Nanobody designs against a Bradyrhizobium DUF6894 domain-containing protein

Target, the DUF6894 domain-containing protein: MPIFFFSVRHGEDACVCNDGAEFVDHNAAWKEMTGVCGDMIADVSRKLPENTEWQMELLDESKRPVFRIRLMAETLQDTD

Starting nanobody binder, numbered sequentially along the chain: QVQLVESGGGLVQAGGSLRLSCAASGRSSIINAMAWFRQAPGKEREFVAAVNLIRVTDYADSVKGRFTISRDNAKNTVFLQMNSLKPEDTAVYYCAAASRYRGLDLEESYAYWGQGTQVTVSS

Backbone model:
């Protein structure tokens, strides 16, 4: 079965967060990743006022990104 | 299969310190949450501390300010620094891990468990 990796980046901090996992295909790996992201989303949201963005990537066996989730907050106008 | 191996337990005098560690091994999906639970003789297992993949932490009230949980995401290793130990901290400490969780302090969230390490705090 193909092997996938997960990568998380939060500001300047980044890691490849597993030692490889076997999934039947990339869609199965994507579903696992979105579930993990969903479990953390409240925690990620609470940290956004101090950060530019948070992202998680699904990497293939060659460590190339094949899917990405990004959460960003942007200031669109000045608030006095 | 994921195997969790605890280390660092032992006997220490009250006021002392211990550092527990737990390494997850085996080819696995992402390990999102890692936690420590403890069970003293005659009591139910209770939550001690947990940390998720982005280092959000939760602590039982009885250990706040004395214990610190941390993790090395690259090695899937969690640590518990235990300072100012009291005889009431005497228990078997269990490492636990989960890919998916509904709450960091919920025992039910954790699919993988270590065999436990004894911590004994003498007066």
């Amino acid at each position: 079965m193909p092997i996938f990796f997960f990568s998380v980046r939060h500001g300047e901090d980044a890691c490849v967060c597993n030692d490889g996992a076997e999934f039947v295909d990339h869609n199965a790996a994507w579903k696992e990743m979105t579930g993990v992201c969903g479990d953390m989303i409240a925690d990620v949201s609470r940290k956004l006022p101090e950060n530019t963005e948070w992202q998680m990537e699904l990497l293939d066996e060659s460590k190339r990104p094949v899917f990405r989730i990004r959460l960003m907050a942007e200031t669109l106008q000045d608030t006095d | 299969q994921v195997q969790l191996v605890e280390s660092g337990g032992g006997l220490v005098q009250a006021g002392g310190s211990l550092r527990l560690s737990c390494a997850a091994s085996g080819r696995s999906s992402i390990i999102n949450a890692m936690a420590w639970f403890r069970q003293a003789p005659g009591k139910e297992r209770e939550f001690v501390a947990a940390v998720n993949l982005i280092r959000v932490t939760d602590y039982a009230d009885s250990v706040k300010g004395r214990f610190t949980i941390s993790r090395d995401n690259a090695k899937n290793t969690v640590f518990l620094q235990m300072n100012s130990l009291k005889p009431e901290d005497t228990a078997v400490y269990y490492c636990a891990a989960a890919s998916r969780y509904r709450g960091l302090d919920l025992e039910e969230s954790y699919a993988y468990w270590g065999q436990g390490t004894q911590v004994t705090v003498s007066s």

All structures and outcomes here are computed predictions, and none was checked by experiment.

When Ile54→Val + Arg100→His was introduced into the starting binder, predicted binding was essentially unchanged. In CDR2, Ile54 had rested against the target's Met40, Val44 and Trp54, whereas valine lay against Asp43 and Lys47. In CDR3, histidine gave up the arginine's salt bridge to target Asp39 and hydrogen-bonded to Glu32. New contacts elsewhere, including a backbone hydrogen bond from binder Ser28 to target Gly20, may have offset the losses. The starting binder remained the running best.

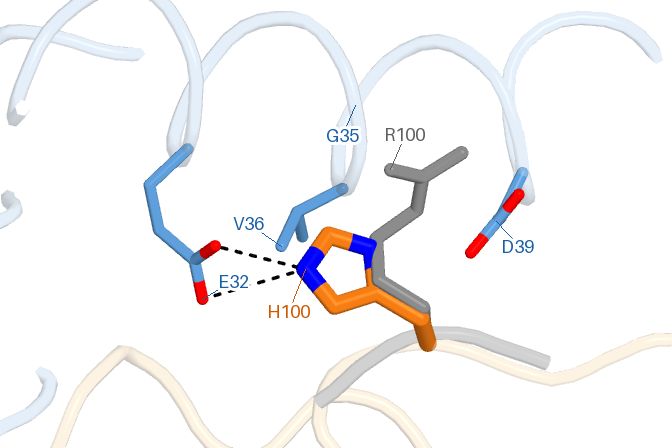
Arg100→His near target Glu32, Gly35, Val36 and Asp39, with the old side chain gray, the new one orange and target residues blue. The close-ups each come from a single predicted structure, whose polar contacts are dashed; some don't hold up in repeat predictions, and the text doesn't count them.

The Ile30→Val + Tyr101→Arg variant showed poorer predicted binding and was dropped. Ile30 in CDR1 had nestled against the target's Phe6, Cys17 and Val36, while Tyr101 in CDR3 lay on target Asp39 and hydrogen-bonded to Asp43. The variant could not be placed reliably on the target, so its contacts offered no explanation.

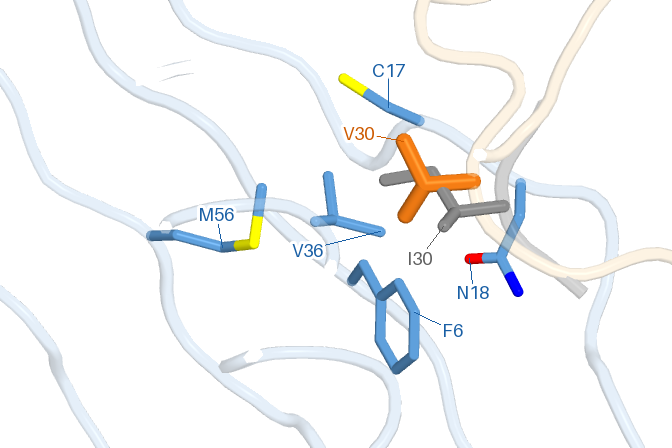
Ile30→Val near target Phe6, Cys17, Val36 and Met56.

Ile30→Phe + Arg100→Gln weakened predicted binding and was not kept. Again the binder's position was uncertain. A rigid ring may have suited the hydrophobic site around target Phe6 less well than isoleucine, and neutral glutamine could not form a salt bridge with target Asp39, but the two effects could not be separated.

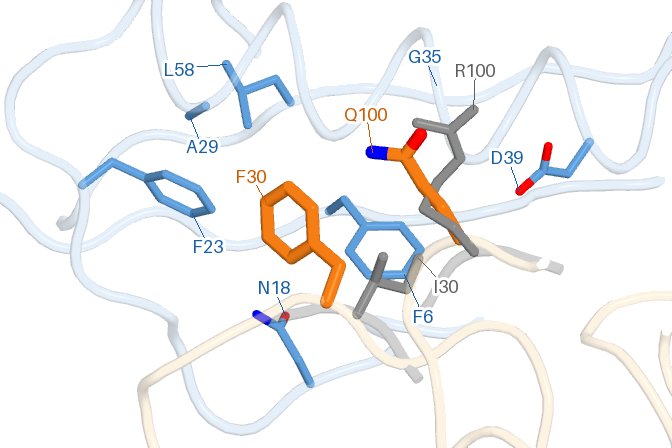
Ile30→Phe + Arg100→Gln near target Phe6, Phe23, Gly35 and Asp39.

For Asn52→Asp + Tyr101→Lys, the predicted consequence for complex formation was no real difference. Both binder positions faced the target's Asp43. Lysine replaced the tyrosine's hydrogen bond to it with a salt bridge, while aspartate in CDR2 replaced the asparagine's hydrogen bond with a close approach of like charges. Attraction and repulsion may have roughly cancelled, and the running best stood.

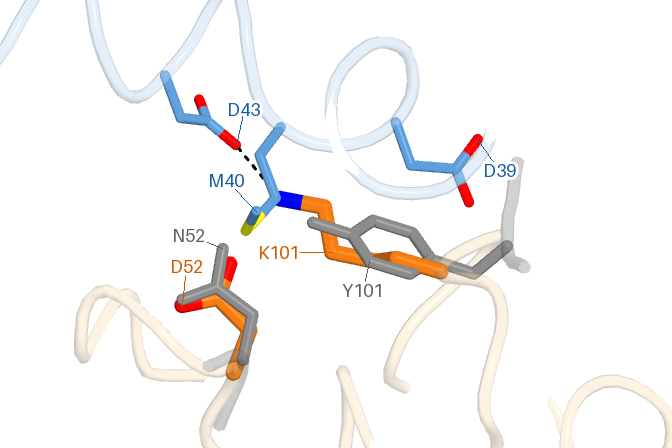
Asn52→Asp + Tyr101→Lys near target Asp39, Met40 and Asp43.

The model indicated greatly impaired binding for Leu53→Glu + Tyr101→Phe, which was discarded. No dependable complex emerged. Leu53 in CDR2 had touched the target's Cys17 and Met40, a nonpolar setting where a carboxylate would probably be costly to bury. Phenylalanine also lacked the hydroxyl with which tyrosine could hydrogen-bond to target Asp43. Either change could have been responsible.

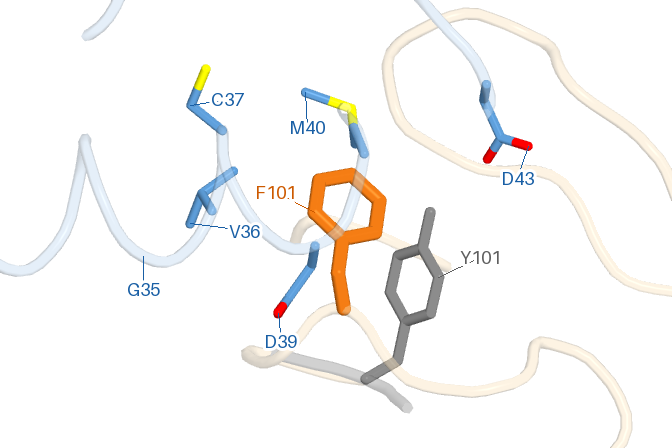
Tyr101→Phe, laid onto the earlier design's pose, near target Asp39, Met40 and Asp43.

With Ser28→Gln + Ser29→Tyr, the complex was predicted to form more readily. In CDR1, Ser28 had only grazed the target, whereas Gln28 made a backbone hydrogen bond to target Asn18. Tyr29 gave up the serine's hydrogen bond to target Glu32 and only brushed Cys17 and Asn18. Elsewhere, binder Asp58 gained a salt bridge with target Arg46, and Ile54 lost touch with target Val44. These mixed shifts did not clearly account for the gain. Both changes were carried forward as the new running best.

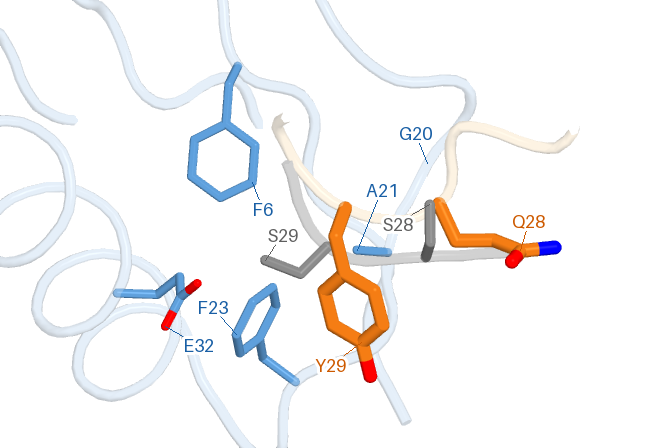
Ser28→Gln + Ser29→Tyr near target Gly20, Ala21, Phe23 and Glu32.

When Ser99→Tyr + Arg100→Leu was introduced into the running best, predicted binding was greatly weakened, and the pair was rejected. Ser99 in CDR3 had made only glancing contact with the target's Glu32, Val36 and Asp39. The variant had no reliable placement, but it put bulky, uncharged side chains at an acidic stretch of helix and removed the charge that paired with target Asp39, a plausible mismatch.

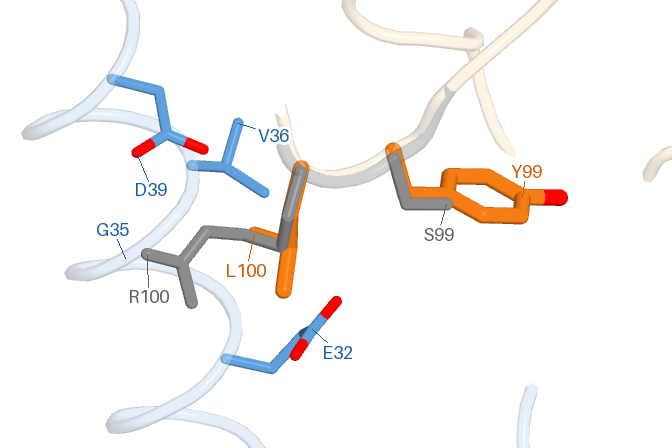
Ser99→Tyr + Arg100→Leu, laid onto the earlier design's pose, near target Glu32, Gly35, Val36 and Asp39.

The Ile54→Met variant showed about the same predicted binding. The longer, more flexible methionine kept the isoleucine's contacts with target Met40 and Trp54 and also reached Val44. That extra hydrophobic contact was apparently not enough to matter, and the running best kept its isoleucine.

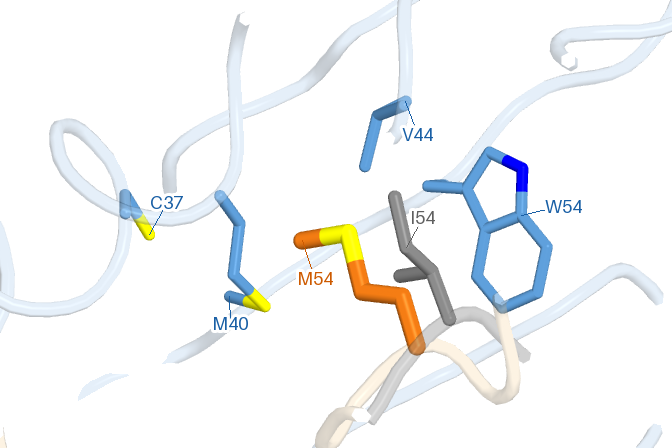
Ile54→Met near target Cys37, Met40, Val44 and Trp54.

Ile54→Met + Ser99→Arg strengthened predicted binding. Methionine again reached target Val44, and binder Leu53 gained contact with target Met40. Where serine had hardly engaged the helix, Arg99 formed a salt bridge with target Glu32. Since methionine alone had made little difference, the arginine was the likelier source of the gain, although it was not tried without Met54. This design became the running best.

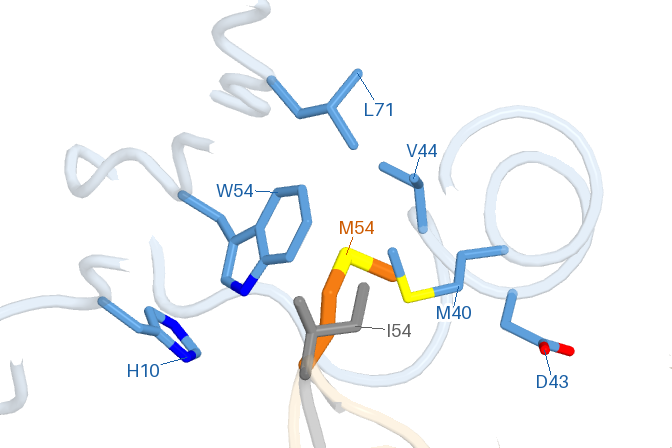
Ile54→Met near target His10, Met40, Val44 and Trp54.

The predicted consequence of Arg27→Trp + Asn32→Tyr, both in CDR1, was a large loss of binding. Tryptophan kept backbone hydrogen bonding with target Asp19, but lost the arginine's salt bridge to it and its contacts with Cys17 and Asn18. Binder Asn32 had hydrogen-bonded to the backbone of target Val36, whereas tyrosine lost that bond and lay against Asp39 and Met40. Binder Ile30 also slipped off target Cys17, suggesting that the large rings unsettled the loop. Neither change was kept.

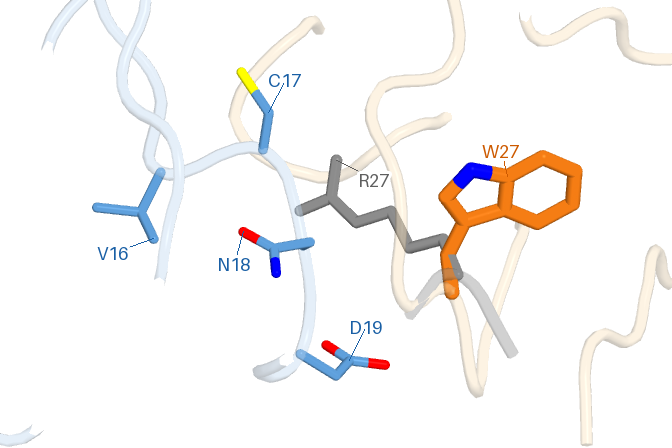
Arg27→Trp near target Val16, Cys17, Asn18 and Asp19.

For Tyr29→Val + Met54→Phe, the model gave impaired binding, so the running best stood. Binder Tyr29 had by now settled against the target's Ala21 and Phe23, and the shorter valine only skimmed Asn18 and Ala21. Phenylalanine kept the methionine's contacts and added target Val8, but binder Gln28 lost its backbone bond to target Asn18. Poorer seating of CDR1 was a plausible cause, though crowding by Phe54 could not be excluded.

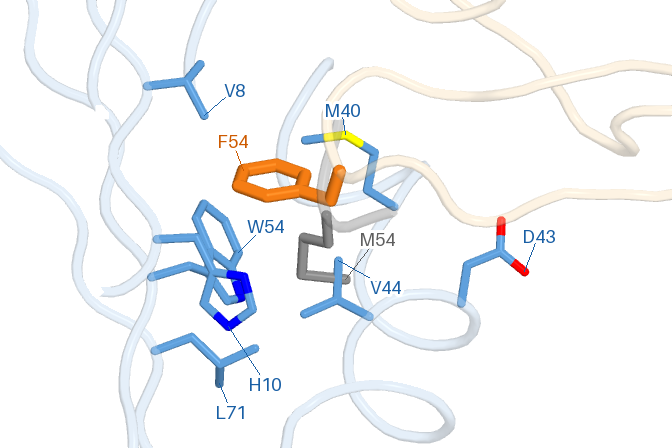
Met54→Phe near target Val8, Met40, Val44 and Trp54.

After Arg99→Thr + Tyr101→Phe, the complex was expected to form far less readily, and the design was set aside. Threonine lost the salt bridge to target Glu32. Tyrosine had hydrogen-bonded to the target's Asp39 and Asp43 and leaned on Met40, whereas phenylalanine scarcely reached the two aspartates. CDR3 thus lost polar anchors along the acidic helix, which probably explained the drop, though the share of each change was unknown.

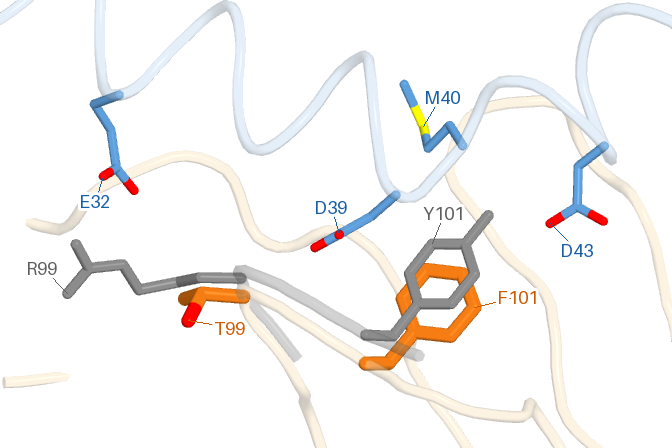
Arg99→Thr + Tyr101→Phe near target Glu32, Asp39, Met40 and Asp43.

When Arg100→Leu alone was introduced into the running best, predicted binding was sharply weakened, and it was not retained. Leucine still touched the target's Gly35 and Asp39, but lost the salt bridge to Asp39, the hydrogen bond to the Gly35 backbone and the contact with Val36. The position appeared to need polar bonding as well as packing, which the histidine tried earlier had supplied through target Glu32.

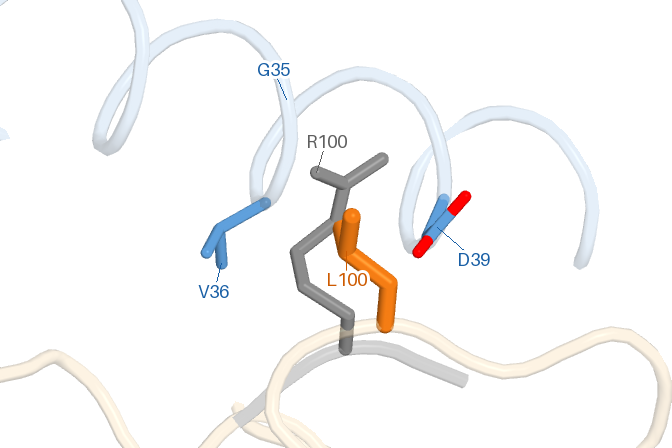
Arg100→Leu near target Gly35, Val36 and Asp39.

The Leu53→Ile + Arg100→Lys variant showed much poorer predicted binding and was dropped. Isoleucine kept contact with target Met40 and added Val8 and Cys17, but lost the leucine's backbone hydrogen bond to target Trp54. Lysine, despite its charge, made only slight contact with target Asp39. It probably could not reproduce the reach and hydrogen bonding of arginine's guanidinium group, although the isoleucine may also have contributed.

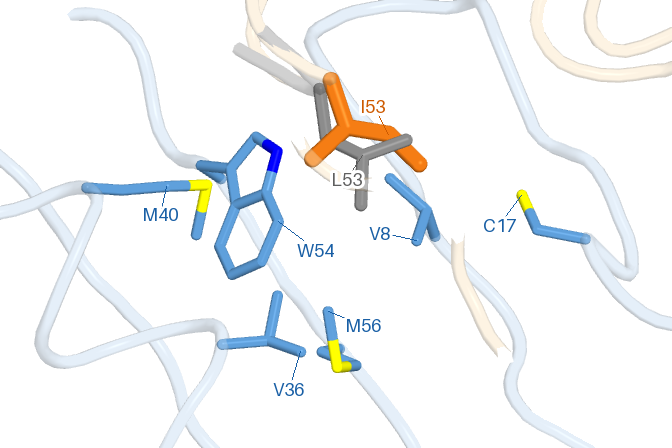
Leu53→Ile near target Val8, Cys17, Met40 and Trp54.

Tyr29→Trp + Asp58→Ser greatly weakened predicted binding and was discarded. Tryptophan kept the tyrosine's contacts with target Ala21 and Phe23 and spread onto Phe5, Phe6, Glu32, Met33 and Leu58. In CDR2, Asp58 had by then only brushed target Arg46, and serine made no lasting contact. The contacts did not explain so large a loss, and broader packing was evidently no guarantee of a better design.

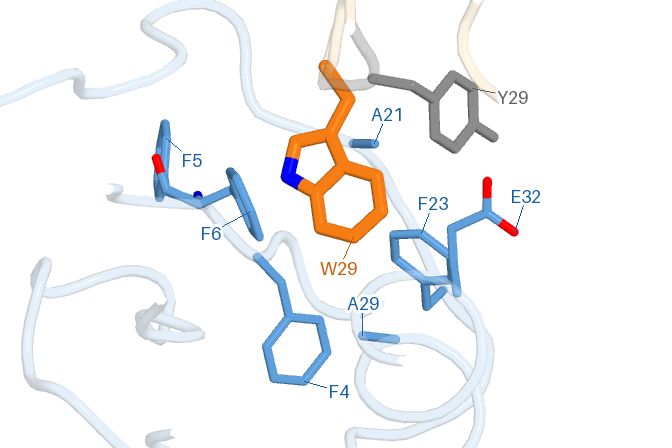
Tyr29→Trp near target Phe5, Phe6, Ala21, Phe23 and Glu32.

For Tyr101→Arg, the predicted consequence was a large loss of binding, so tyrosine stayed. Arginine formed a salt bridge with target Asp43, but came close to the like-charged target Arg46 and lost the ring's contact with target Met40. Binder Asn32 also lost its hold on target Val36. Lysine had been tolerated here alongside Asp52 in the starting binder, so the trouble was probably where arginine placed its charge and how it disturbed its neighbors, rather than positive charge as such.

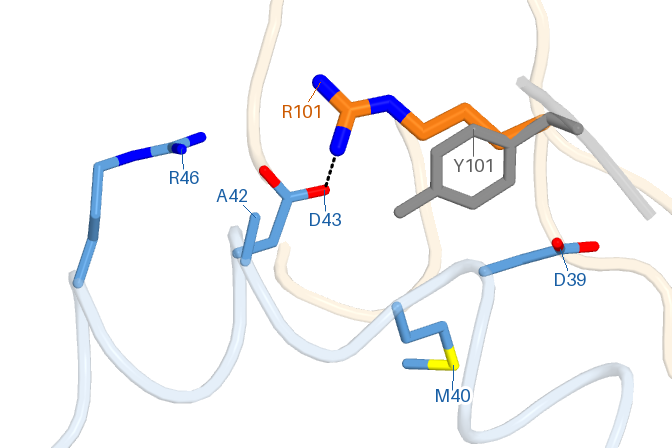
Tyr101→Arg near target Asp39, Met40, Asp43 and Arg46.

The model indicated severely impaired binding for Ile30→Trp + Val56→Asp, which was not carried forward. The variant found no trustworthy position on the target. Tryptophan may have been too large for the space among target Phe6, Cys17, Val36 and Met56. In CDR2, binder Val56 had rested on target Asp43, which an aspartate would be expected to repel.

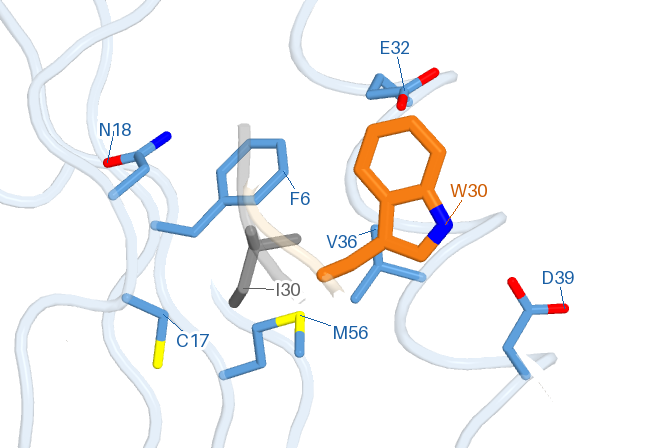
Ile30→Trp near target Phe6, Cys17, Val36 and Met56.

With Arg27→Val, the complex was predicted to form more readily, and the change was kept. Valine gave up the salt bridge to target Asp19 and the hydrogen bond to the Cys17 backbone, but stayed against Asn18 and added further backbone hydrogen bonding to Asp19. Binder Tyr29 gained a hydrogen bond to the backbone of target Glu22. The salt bridge was apparently dispensable, and a compact side chain may have let CDR1 lie better along this target loop.

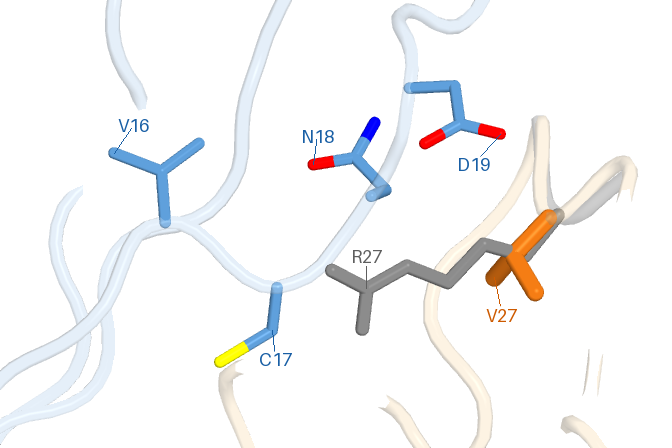
Arg27→Val near target Val16, Cys17, Asn18 and Asp19.

The best design overall carried Arg27→Val + Ser28→Gln + Ser29→Tyr + Ile54→Met + Ser99→Arg. It had a confidently modelled interface and was predicted to bind far better than the starting binder.

Final sequence: QVQLVESGGGLVQAGGSLRLSCAASGVQYIINAMAWFRQAPGKEREFVAAVNLMRVTDYADSVKGRFTISRDNAKNTVFLQMNSLKPEDTAVYYCAAARRYRGLDLEESYAYWGQGTQVTVSS

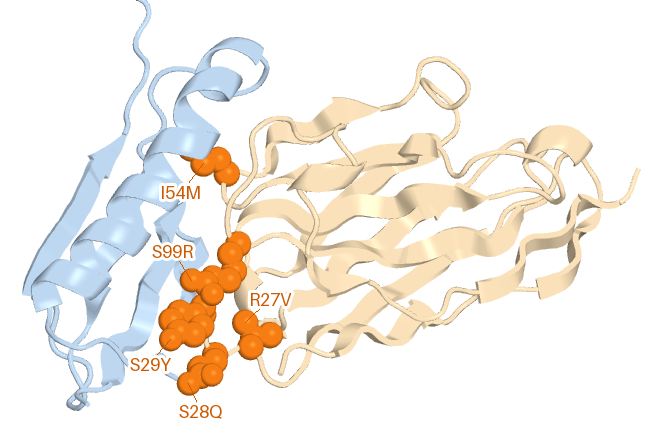
The whole final complex, with the target pale blue, the binder pale orange and side chains that differ from the start as orange spheres.

Against the target's acidic helix, the predictions favored a CDR3 with Arg99 for target Glu32, Arg100 for target Asp39 and the Gly35 backbone, and Tyr101 to pack on target Met40 and hydrogen-bond to Asp43. On the hydrophobic surface, they favored medium-sized nonpolar side chains: Ile30 against target Phe6 and Cys17, Leu53 against target Val8 and Met40, and Met54 or isoleucine against target Met40 and Trp54. Binder Asn32 supplied a small polar link to the target's Val36 backbone. Along the target loop from Asn18 to Phe23, they favored backbone hydrogen bonds from a compact Val27 and from Gln28, with the ring of Tyr29 on target Ala21 and Phe23.

The clearest things to avoid were leucine at binder position 100 and arginine at 101, each predicted to be very costly alone. Paired changes also argued, less firmly, against replacing the binder's Ile30, removing the hydroxyl of its Tyr101, putting tryptophan in CDR1, or placing acidic residues at its positions 53 and 56. Extra contacts or a new salt bridge did not reliably improve predicted binding when existing contacts were lost in exchange.